Side-chain substitutions in a minibinder against a family 9 glycosyltransferase

The target is a glycosyltransferase family 9 protein from the Bacteroidota/Chlorobiota group.

Target sequence: MFEGTRHSLGTTLARWHFRKSRDEVISFTTAVSSAQKVLLVMPLHVDDLLPTLQVVQMLKAQFREENLSIVIGDHGLEIVRLLPRSHFLHLLNPQVSRFYLPRADFIKTLAQKRYDLAIDLNLDLVLPSGYICKASGARVRIGFVHRKADIFYNFQIKPDSTLGRKLIYDRLAQCLQKF

Starting binder sequence: MSELITAPVNTPEARKLMKELREAEEKYGPDSPEAEKAYEKLMEYLFGDEAKELDLVIFAYNNPNEDLVVFLKKES

A model of the two together, with the target as the first chain:
């Protein structure tokens, strides 16, 4: 019953870890079209996986397999079957600490590539996902608006509260095609 | 038939509200009631009445010269 306390401590640790990190002044108008290596973080909640399919397939059509790394959690087996010829980075539950931060072995794997765009498809603020986006070194990090999301994302999306999950992701796909 | 609407929101008011948020976070802590109130003021400015007509609103705020890209009208 103290998940909120561990989450708050995890958030504080993340803020401390990135306390000296400062974003460059950049233009966001070509954030997607000019990207070369993209990190995509799939939702950890299983019910959100299939709704993302259209935006994931749009990104796969735009970026070669070796240039699109897809982070997927323990519940992603079925979506893996729908996305052949994809480069997956598996974030397994033991690789996430009690404070909801990724462990060093996952971060070491992540550091093998230089990402210039990270996209987090989690609709809620999910600490390991946000941390991964920031730790990737991507200059543009896309996520949804939440209090404290600015620790991780410099490109934030606020969907209309009446939209369902699939429509949010479909609109996001339309949006990303224009950047 | 959604249309992307882009607008820089590096207005004097947006810069003022962002500065107030950062100052409140520094002085009272990022989890303080003061920082929360400053955040709510900024969000109300950015996502006010015009944002209610949009499916998605986007902002980018690590660029002091270009802070917000507003996106997509509601579909009927």
């Amino acid at each position: 019953m103290f998940e909120g306390t561990r989450h708050s401590l995890g958030t504080t640790l993340a803020r401390w870890h990135f306390r000296k990190s400062r974003d460059e002044v950049i233009s966001f108008t070509t954030a997607v079209s000019s990207a070369q290596k993209v990190l995509l973080v799939m939702p950890l909640h299983v019910d959100d996986l299939l709704p993302t399919l259209q935006v994931v397939q749009m990104l796969k059509a735009q970026f070669r397999e070796e240039n699109l790394s897809i982070v997927i959690g323990d519940h992603g087996l079925e979506i893996v079957r729908l996305l052949p010829r994809s480069h997956f980075l598996h974030l397994l539950n033991p690789q996430v600490s009690r404070f909801y931060l990724p462990r060093a072995d996952f971060i070491k794997t992540l550091a093998q590539k230089r990402y210039d765009l990270a996209i987090d498809l989690n609709l809620d603020l999910v600490l390991p996902s946000g941390y991964i986006c920031k730790a990737s070194g991507a200059r543009v990090r896309i996520g949804f608006v939440h209090r404290k999301a600015d620790i991780f994302y410099n490109f934030q999306i606020k969907p209309d509260s009446t939209l369902g999950r699939k429509l949010i992701y479909d609109r996001l796909a339309q949006c990303l095609q224009k950047f | 038939m959604s249309e992307l609407i882009t607008a820089p929101v590096n207005t004097p008011e947006a810069r003022k509200l962002m500065k107030e948020l950062r100052e409140a976070e520094e002085k009272y802590g990022p989890d303080s009631p003061e920082a929360e109130k400053a955040y709510e003021k900024l969000m109300e400015y950015l996502f006010g009445d015009e944002a209610k007509e949009l499916d998605l609103v986007i902002f980018a705020y690590n660029n002091p010269n270009e802070d917000l890209v507003v996106f997509l009208k509601k579909e009927s």

All structures and changes in binding described here are computational predictions, unconfirmed by measurement.

The first mutant is E25V, and in silico its affinity improves greatly over the starting design. Glu25, in the binder's first helix, forms a salt bridge with target Arg147, whereas valine lies against target Val145 and His146. Nearby, binder Glu26 gains hydrogen bonds to target Arg147 and Lys148, while binder Pro30 and Asp31 lose their contacts. A small nonpolar side chain probably lets the helix settle differently against this target loop. E25V becomes the running best.

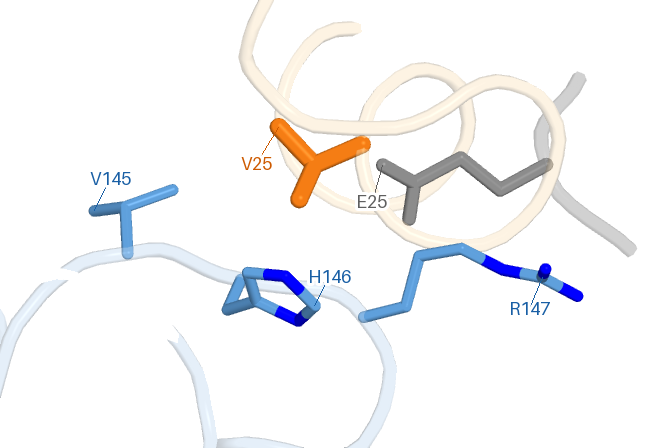
E25V near target Val145, His146 and Arg147, with the old binder overlaid on the new pose, the old side chain gray, the new one orange and target residues blue. Only one of the repeated predictions is pictured each time, with dashes for its possible hydrogen bonds; the text counts only contacts that most of the models share.

With N65W introduced, predicted affinity holds steady. Binder Asn65, in a loop, rests on the target's Val25, but tryptophan finds no lasting partner. Binder Val69 meanwhile reaches target Phe28. The loop contact seems either minor or compensated, and the substitution is not kept.

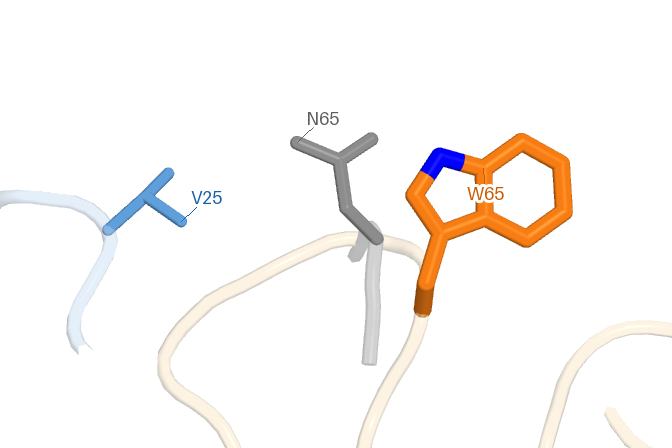
N65W beside the target's Val25.

For F59P/E75L, the modelled interaction suffers severely. Phe59, in the binder's second strand, pairs its backbone with target Gln156 and lays its ring on Lys158, while binder Glu75, in a loop, forms a salt bridge with target Arg171. The mutant cannot be placed reliably on the target. Proline lacks an amide hydrogen and fits poorly in strands, making it the likelier culprit, although leucine also removes a charge.

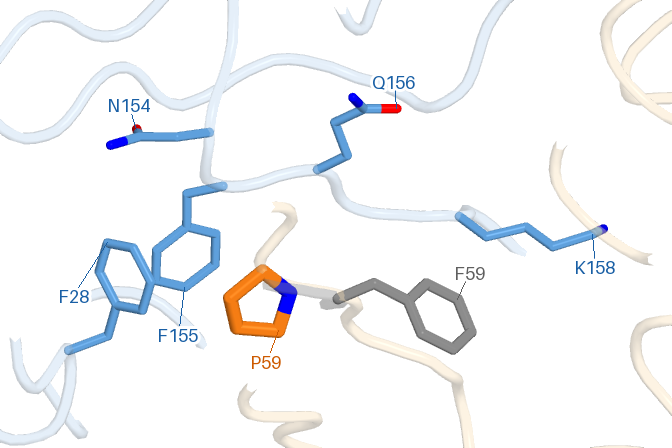
F59P among target Phe28, Asn154, Phe155, Gln156 and Lys158.

F59L/N62V, placed in the running best, shifts predicted binding unfavorably. Leucine preserves the backbone bond to target Gln156 but loses the contact with Lys158. In the following binder loop, Asn62 hydrogen-bonds to target Asp23 and touches Asn154; valine, unable to make that bond, meets Phe28 instead. Binder Ala60 also leaves target Phe155. Either substitution could be responsible, and neither is retained.

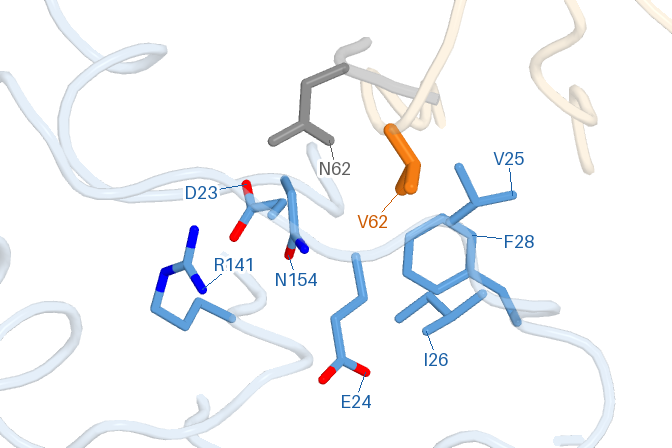
N62V with target Asp23, Ile26, Phe28 and Asn154.

What is modelled next is L4T/K27Y, and it appears to leave binding unaffected. Leu4, in the binder's first strand, touches target Cys175, Lys178 and Phe179, of which the smaller threonine keeps only Lys178. In the first helix, Lys27 merely grazes target Arg147, while Tyr27 makes a backbone hydrogen bond to it. The changes may cancel or may both be minor. The running best stands.

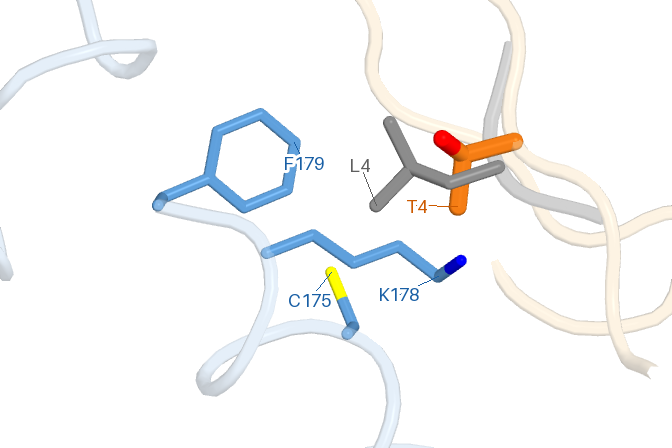
L4T beside target Cys175, Lys178 and Phe179.

L56A/F59M versus the running best gives the predicted advantage to the running best. Leu56, in the binder's second strand, nestles against target Ile157, Arg171 and Leu172, which alanine is too short to reach. Met59 keeps the backbone bond to target Gln156 but trades Lys158 for Val145. Binder Asp55 also loses its backbone bond to target Asp160 and its contact with Leu163, suggesting that this end of the strand loosens.

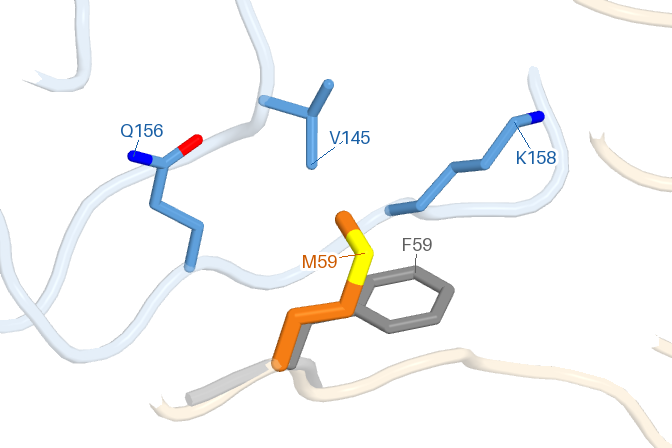
F59M with target Val145, Gln156 and Lys158.

In silico, the affinity of I58H/K74Y declines sharply relative to the running best. Binder Ile58, in the same strand, sits on target Phe155 and Ile157; histidine touches Ile157 and Cys175 but leaves Phe155. Binder Lys74, in a loop, only brushes target Asp160, and tyrosine makes no stable contact. Binder Asp55 again releases Asp160 and Leu163. A polar ring among nonpolar side chains is a plausible cause, though the pair cannot be separated.

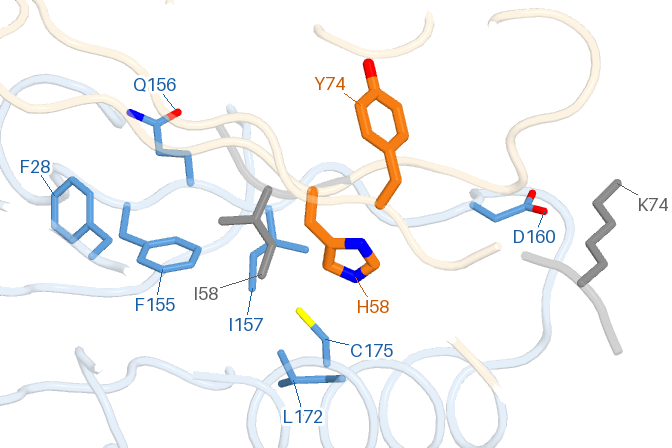
I58H/K74Y with target Phe155, Ile157, Asp160 and Cys175.

With L56Q alone, predicted affinity falls. Glutamine still touches target Ile157 and adds a hydrogen bond to the backbone of Lys158, but gives up leucine's contacts with Arg171 and Leu172. Binder Asp55 loses its hold on target Asp160 and Leu163. The new hydrogen bond apparently cannot repay the lost nonpolar packing and strand pairing.

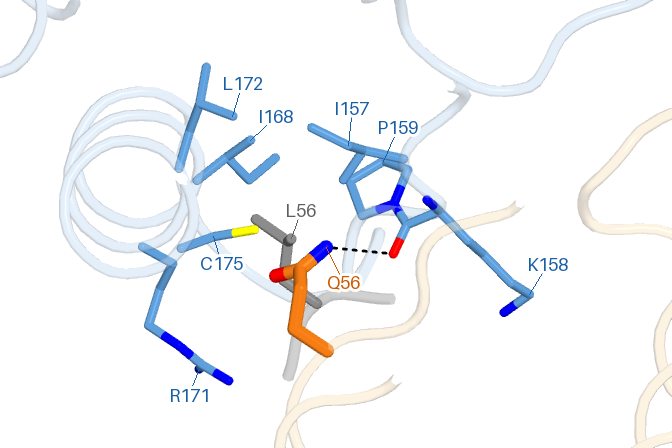
L56Q among target Ile157, Lys158, Arg171 and Leu172.

The computed interaction between the target and the L56H mutant suffers. Histidine touches target Cys175 in place of Ile157, Arg171 and Leu172, and binder Asp55 loses the same contacts. Alanine, glutamine and histidine have each been accompanied by that loss, which suggests that leucine's size and nonpolar surface help seat the neighboring backbone. Leu56 stays.

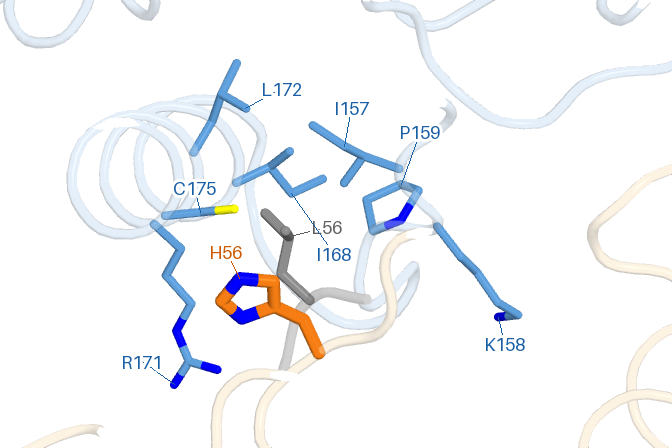
L56H among target Ile157, Arg171, Leu172 and Cys175.

R22E/L68Y shifts predicted binding very unfavorably. Arg22, in the binder's first helix, forms a salt bridge with target Asp150; glutamate loses it and could repel the aspartate. Leu68, in the third strand, touches target Phe28, whereas tyrosine has no consistent partner. Binder Val25 also leaves target Val145 and His146. Charge reversal may displace the helix, but the bulky tyrosine could contribute too.

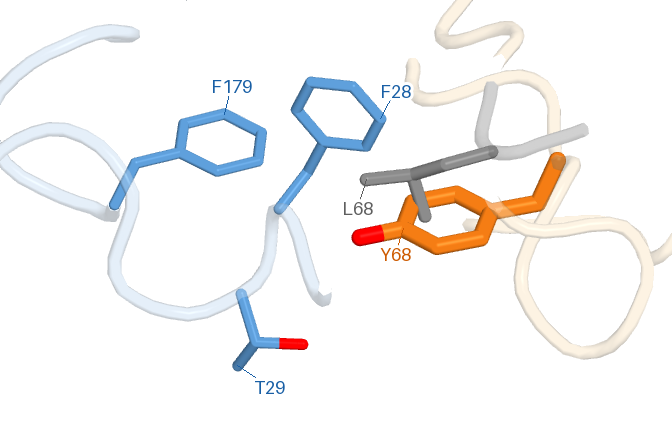
L68Y near target Phe28, Thr29 and Phe179.

Modelled next is D55E/L68I, which appears to enhance binding. In the binder's second strand, Glu55 retains aspartate's backbone bond to target Asp160 and salt bridge with Arg171, and now lies along Arg171 instead of Leu163. Ile68 leaves target Phe28 and only skims Ser27, while binder Asn63 gains contact with the target's Val25. Glutamate's extra methylene may suit the long arginine, though neither substitution is tested alone. Both enter the running best.

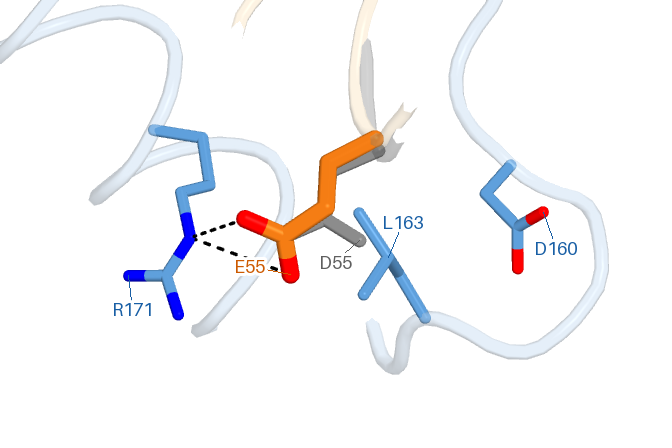
D55E with target Asp160, Leu163 and Arg171.

I58M versus the running best: the predicted advantage goes to the running best. Binder Ile58 here contacts target Phe28 and Phe155, and methionine exchanges these for Ile157, Cys175 and Phe179. Being nonpolar is evidently not enough. Isoleucine's branched shape favors a strand and may fit against Phe155 better than a flexible, unbranched chain does.

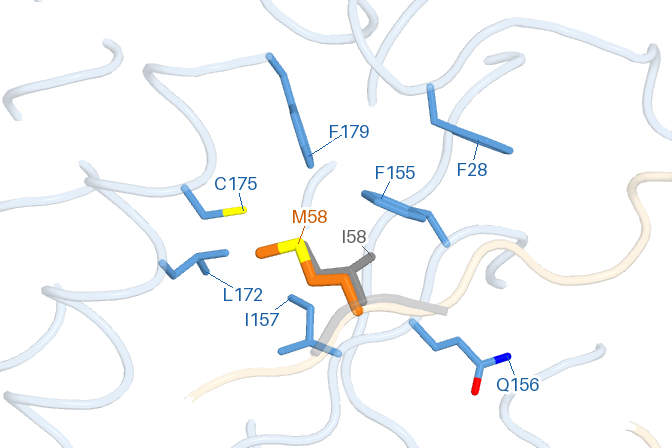
I58M among target Phe28, Phe155, Ile157, Cys175 and Phe179.

In silico, the affinity of E36D/F59Y declines. Glu36, in the binder's second helix, forms a salt bridge with target Lys158 that the shorter aspartate does not maintain. Tyr59 keeps the backbone bond to target Gln156 but moves from Lys158 to Val145. Binder Tyr39 also leaves Lys158, and binder Glu55 loses its backbone bond to target Asp160. Stripping the lysine of its side-chain partners may explain the decline, with the blame undivided between the substitutions.

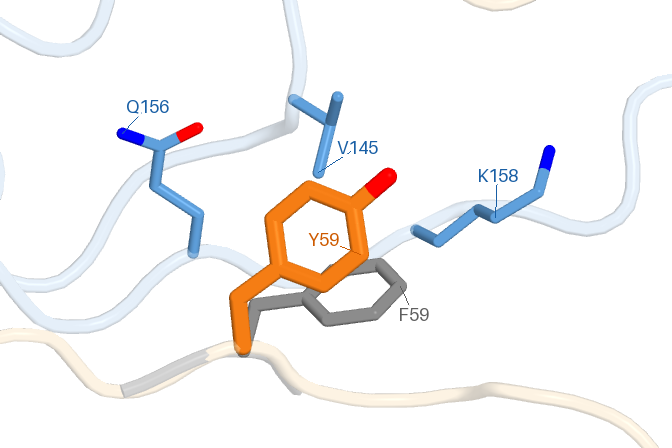
F59Y with target Val145, Gln156 and Lys158.

With E26R/A60L introduced, predicted affinity rises. In the binder's first helix, Arg26 retains the backbone hydrogen bond to target Arg147 but loses glutamate's contacts with Lys148, including a salt bridge. Binder Lys27 gains a backbone bond to Arg147, and binder Val25 leaves target Val145 and His146. In the second strand, Ala60 touches target Phe155, whereas leucine reaches both Phe155 and Phe28. Better coverage of these rings could outweigh the lost salt bridge, although the credit belongs to the pair. Both are carried forward.

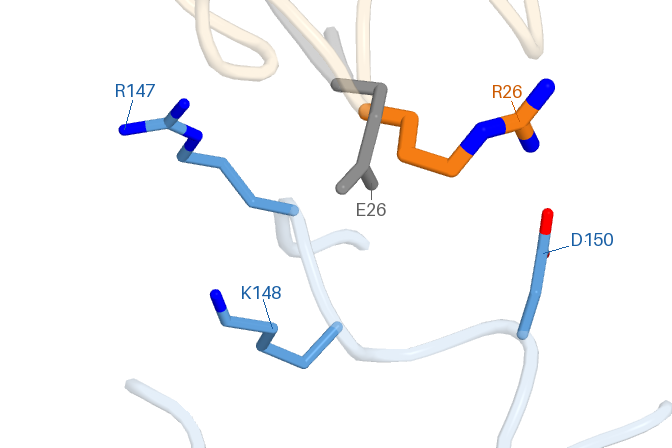
E26R near target Arg147, Lys148 and Asp150.

I58V/L72F shifts computed binding unfavorably. Binder Ile58 now spans target Phe155, Cys175 and Phe179, and valine, a carbon shorter, keeps only Phe155. Leu72, in the binder's third strand, rests on target Arg171, while phenylalanine finds no lasting contact. Both substitutions remove packing, so either may matter.

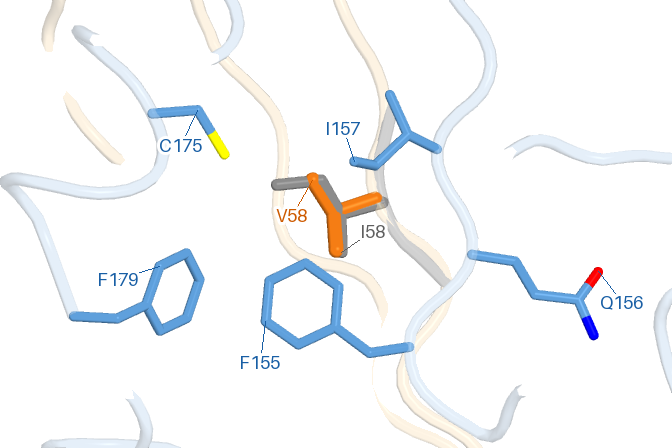
I58V among target Phe155, Cys175 and Phe179.

K27G/I58S, as modelled, appears to impair binding greatly. Binder Gly27 preserves the backbone bond to target Arg147, though glycine can destabilize a helix. Ser58 retains only target Phe155, and binder Leu56 leaves target Pro159. Valine showed the same losses with a smaller decline, so contacts alone do not explain the difference. Serine's polarity or glycine's flexibility might.

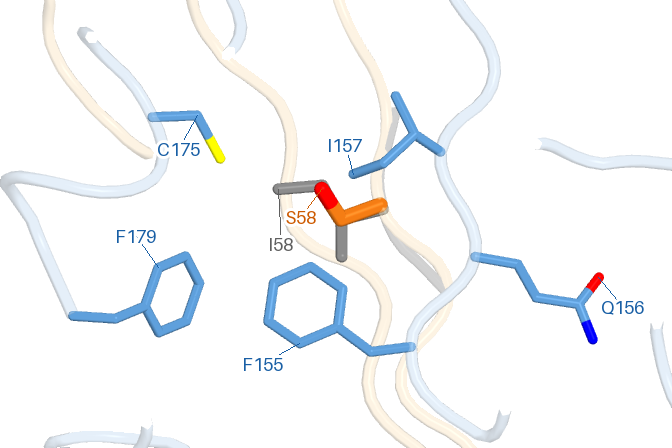
I58S among target Phe155, Cys175 and Phe179.

V70R/L72F versus the running best leaves the predicted advantage with the running best. Both lie in the binder's third strand. Val70 has no stable target contact, whereas arginine reaches Phe179, and Phe72 adds target Gln174 and Cys175 to leucine's contact with Arg171. These added contacts do not explain the decline. Placing a charge on a nonpolar surface or crowding the strand may carry a cost.

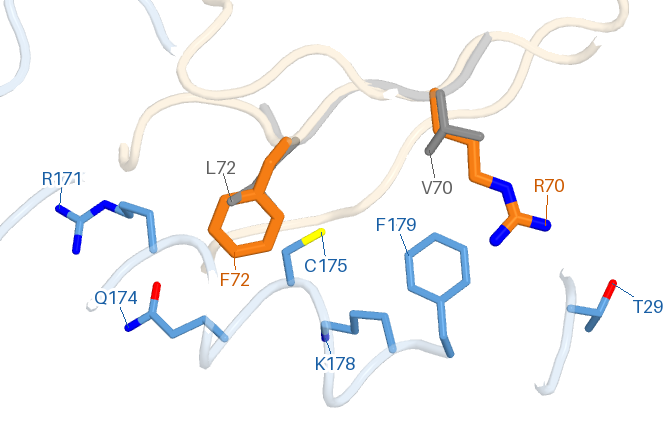
V70R/L72F with target Arg171, Gln174, Cys175 and Phe179.

The best design overall is therefore E25V/E26R/D55E/A60L/L68I. It is predicted to bind far better than the start, with a confidently modelled interface.

Final binder sequence: MSELITAPVNTPEARKLMKELREAVRKYGPDSPEAEKAYEKLMEYLFGDEAKELELVIFLYNNPNEDIVVFLKKES

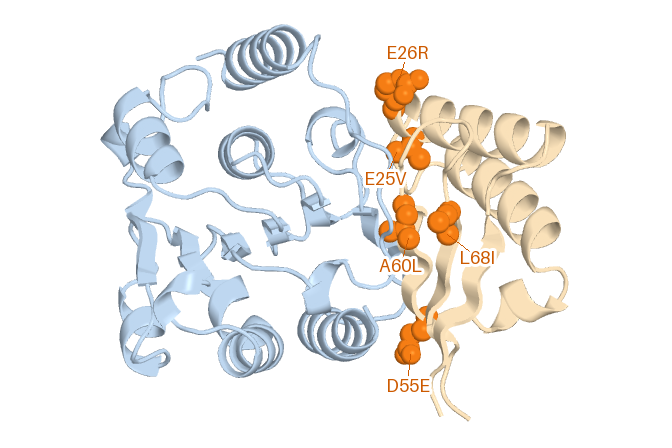
The final complex, with the target pale blue, the binder pale orange and side chains that differ from the start as orange spheres.

The predictions favor a binder strand that pairs with the target's backbone, through binder positions 55, 57, 59 and 61 and target Asp160, Lys158, Gln156 and Asn154. Nonpolar side chains fill in between: leucine at 56 against target Pro159 and Arg171, and isoleucine at 58 against Phe155, Cys175 and Phe179. Leucine at 60, covering target Phe28 and Phe155, is also favored, on the evidence of a paired substitution.

Around this strand, the favored design matches target Arg171 with binder Glu55 and Leu72, target Lys158 with binder Glu36 and Tyr39, and target Asp150 with binder Arg22. It keeps phenylalanine at 59 and a hydrogen-bonding asparagine at 62. Valine is preferred to glutamate at 25, perhaps for how it positions the helix, since its own target contacts do not persist.

The predictions argue against polar residues at 56 and methionine at 58. Less directly, from paired substitutions, they disfavor smaller residues at 56 or 58, polar ones at 58, proline in the pairing strand, an acid at 22, a shorter acid at 36 and phenylalanine at 72. An added contact is no guarantee of better predicted binding, especially when strand pairing is lost in exchange.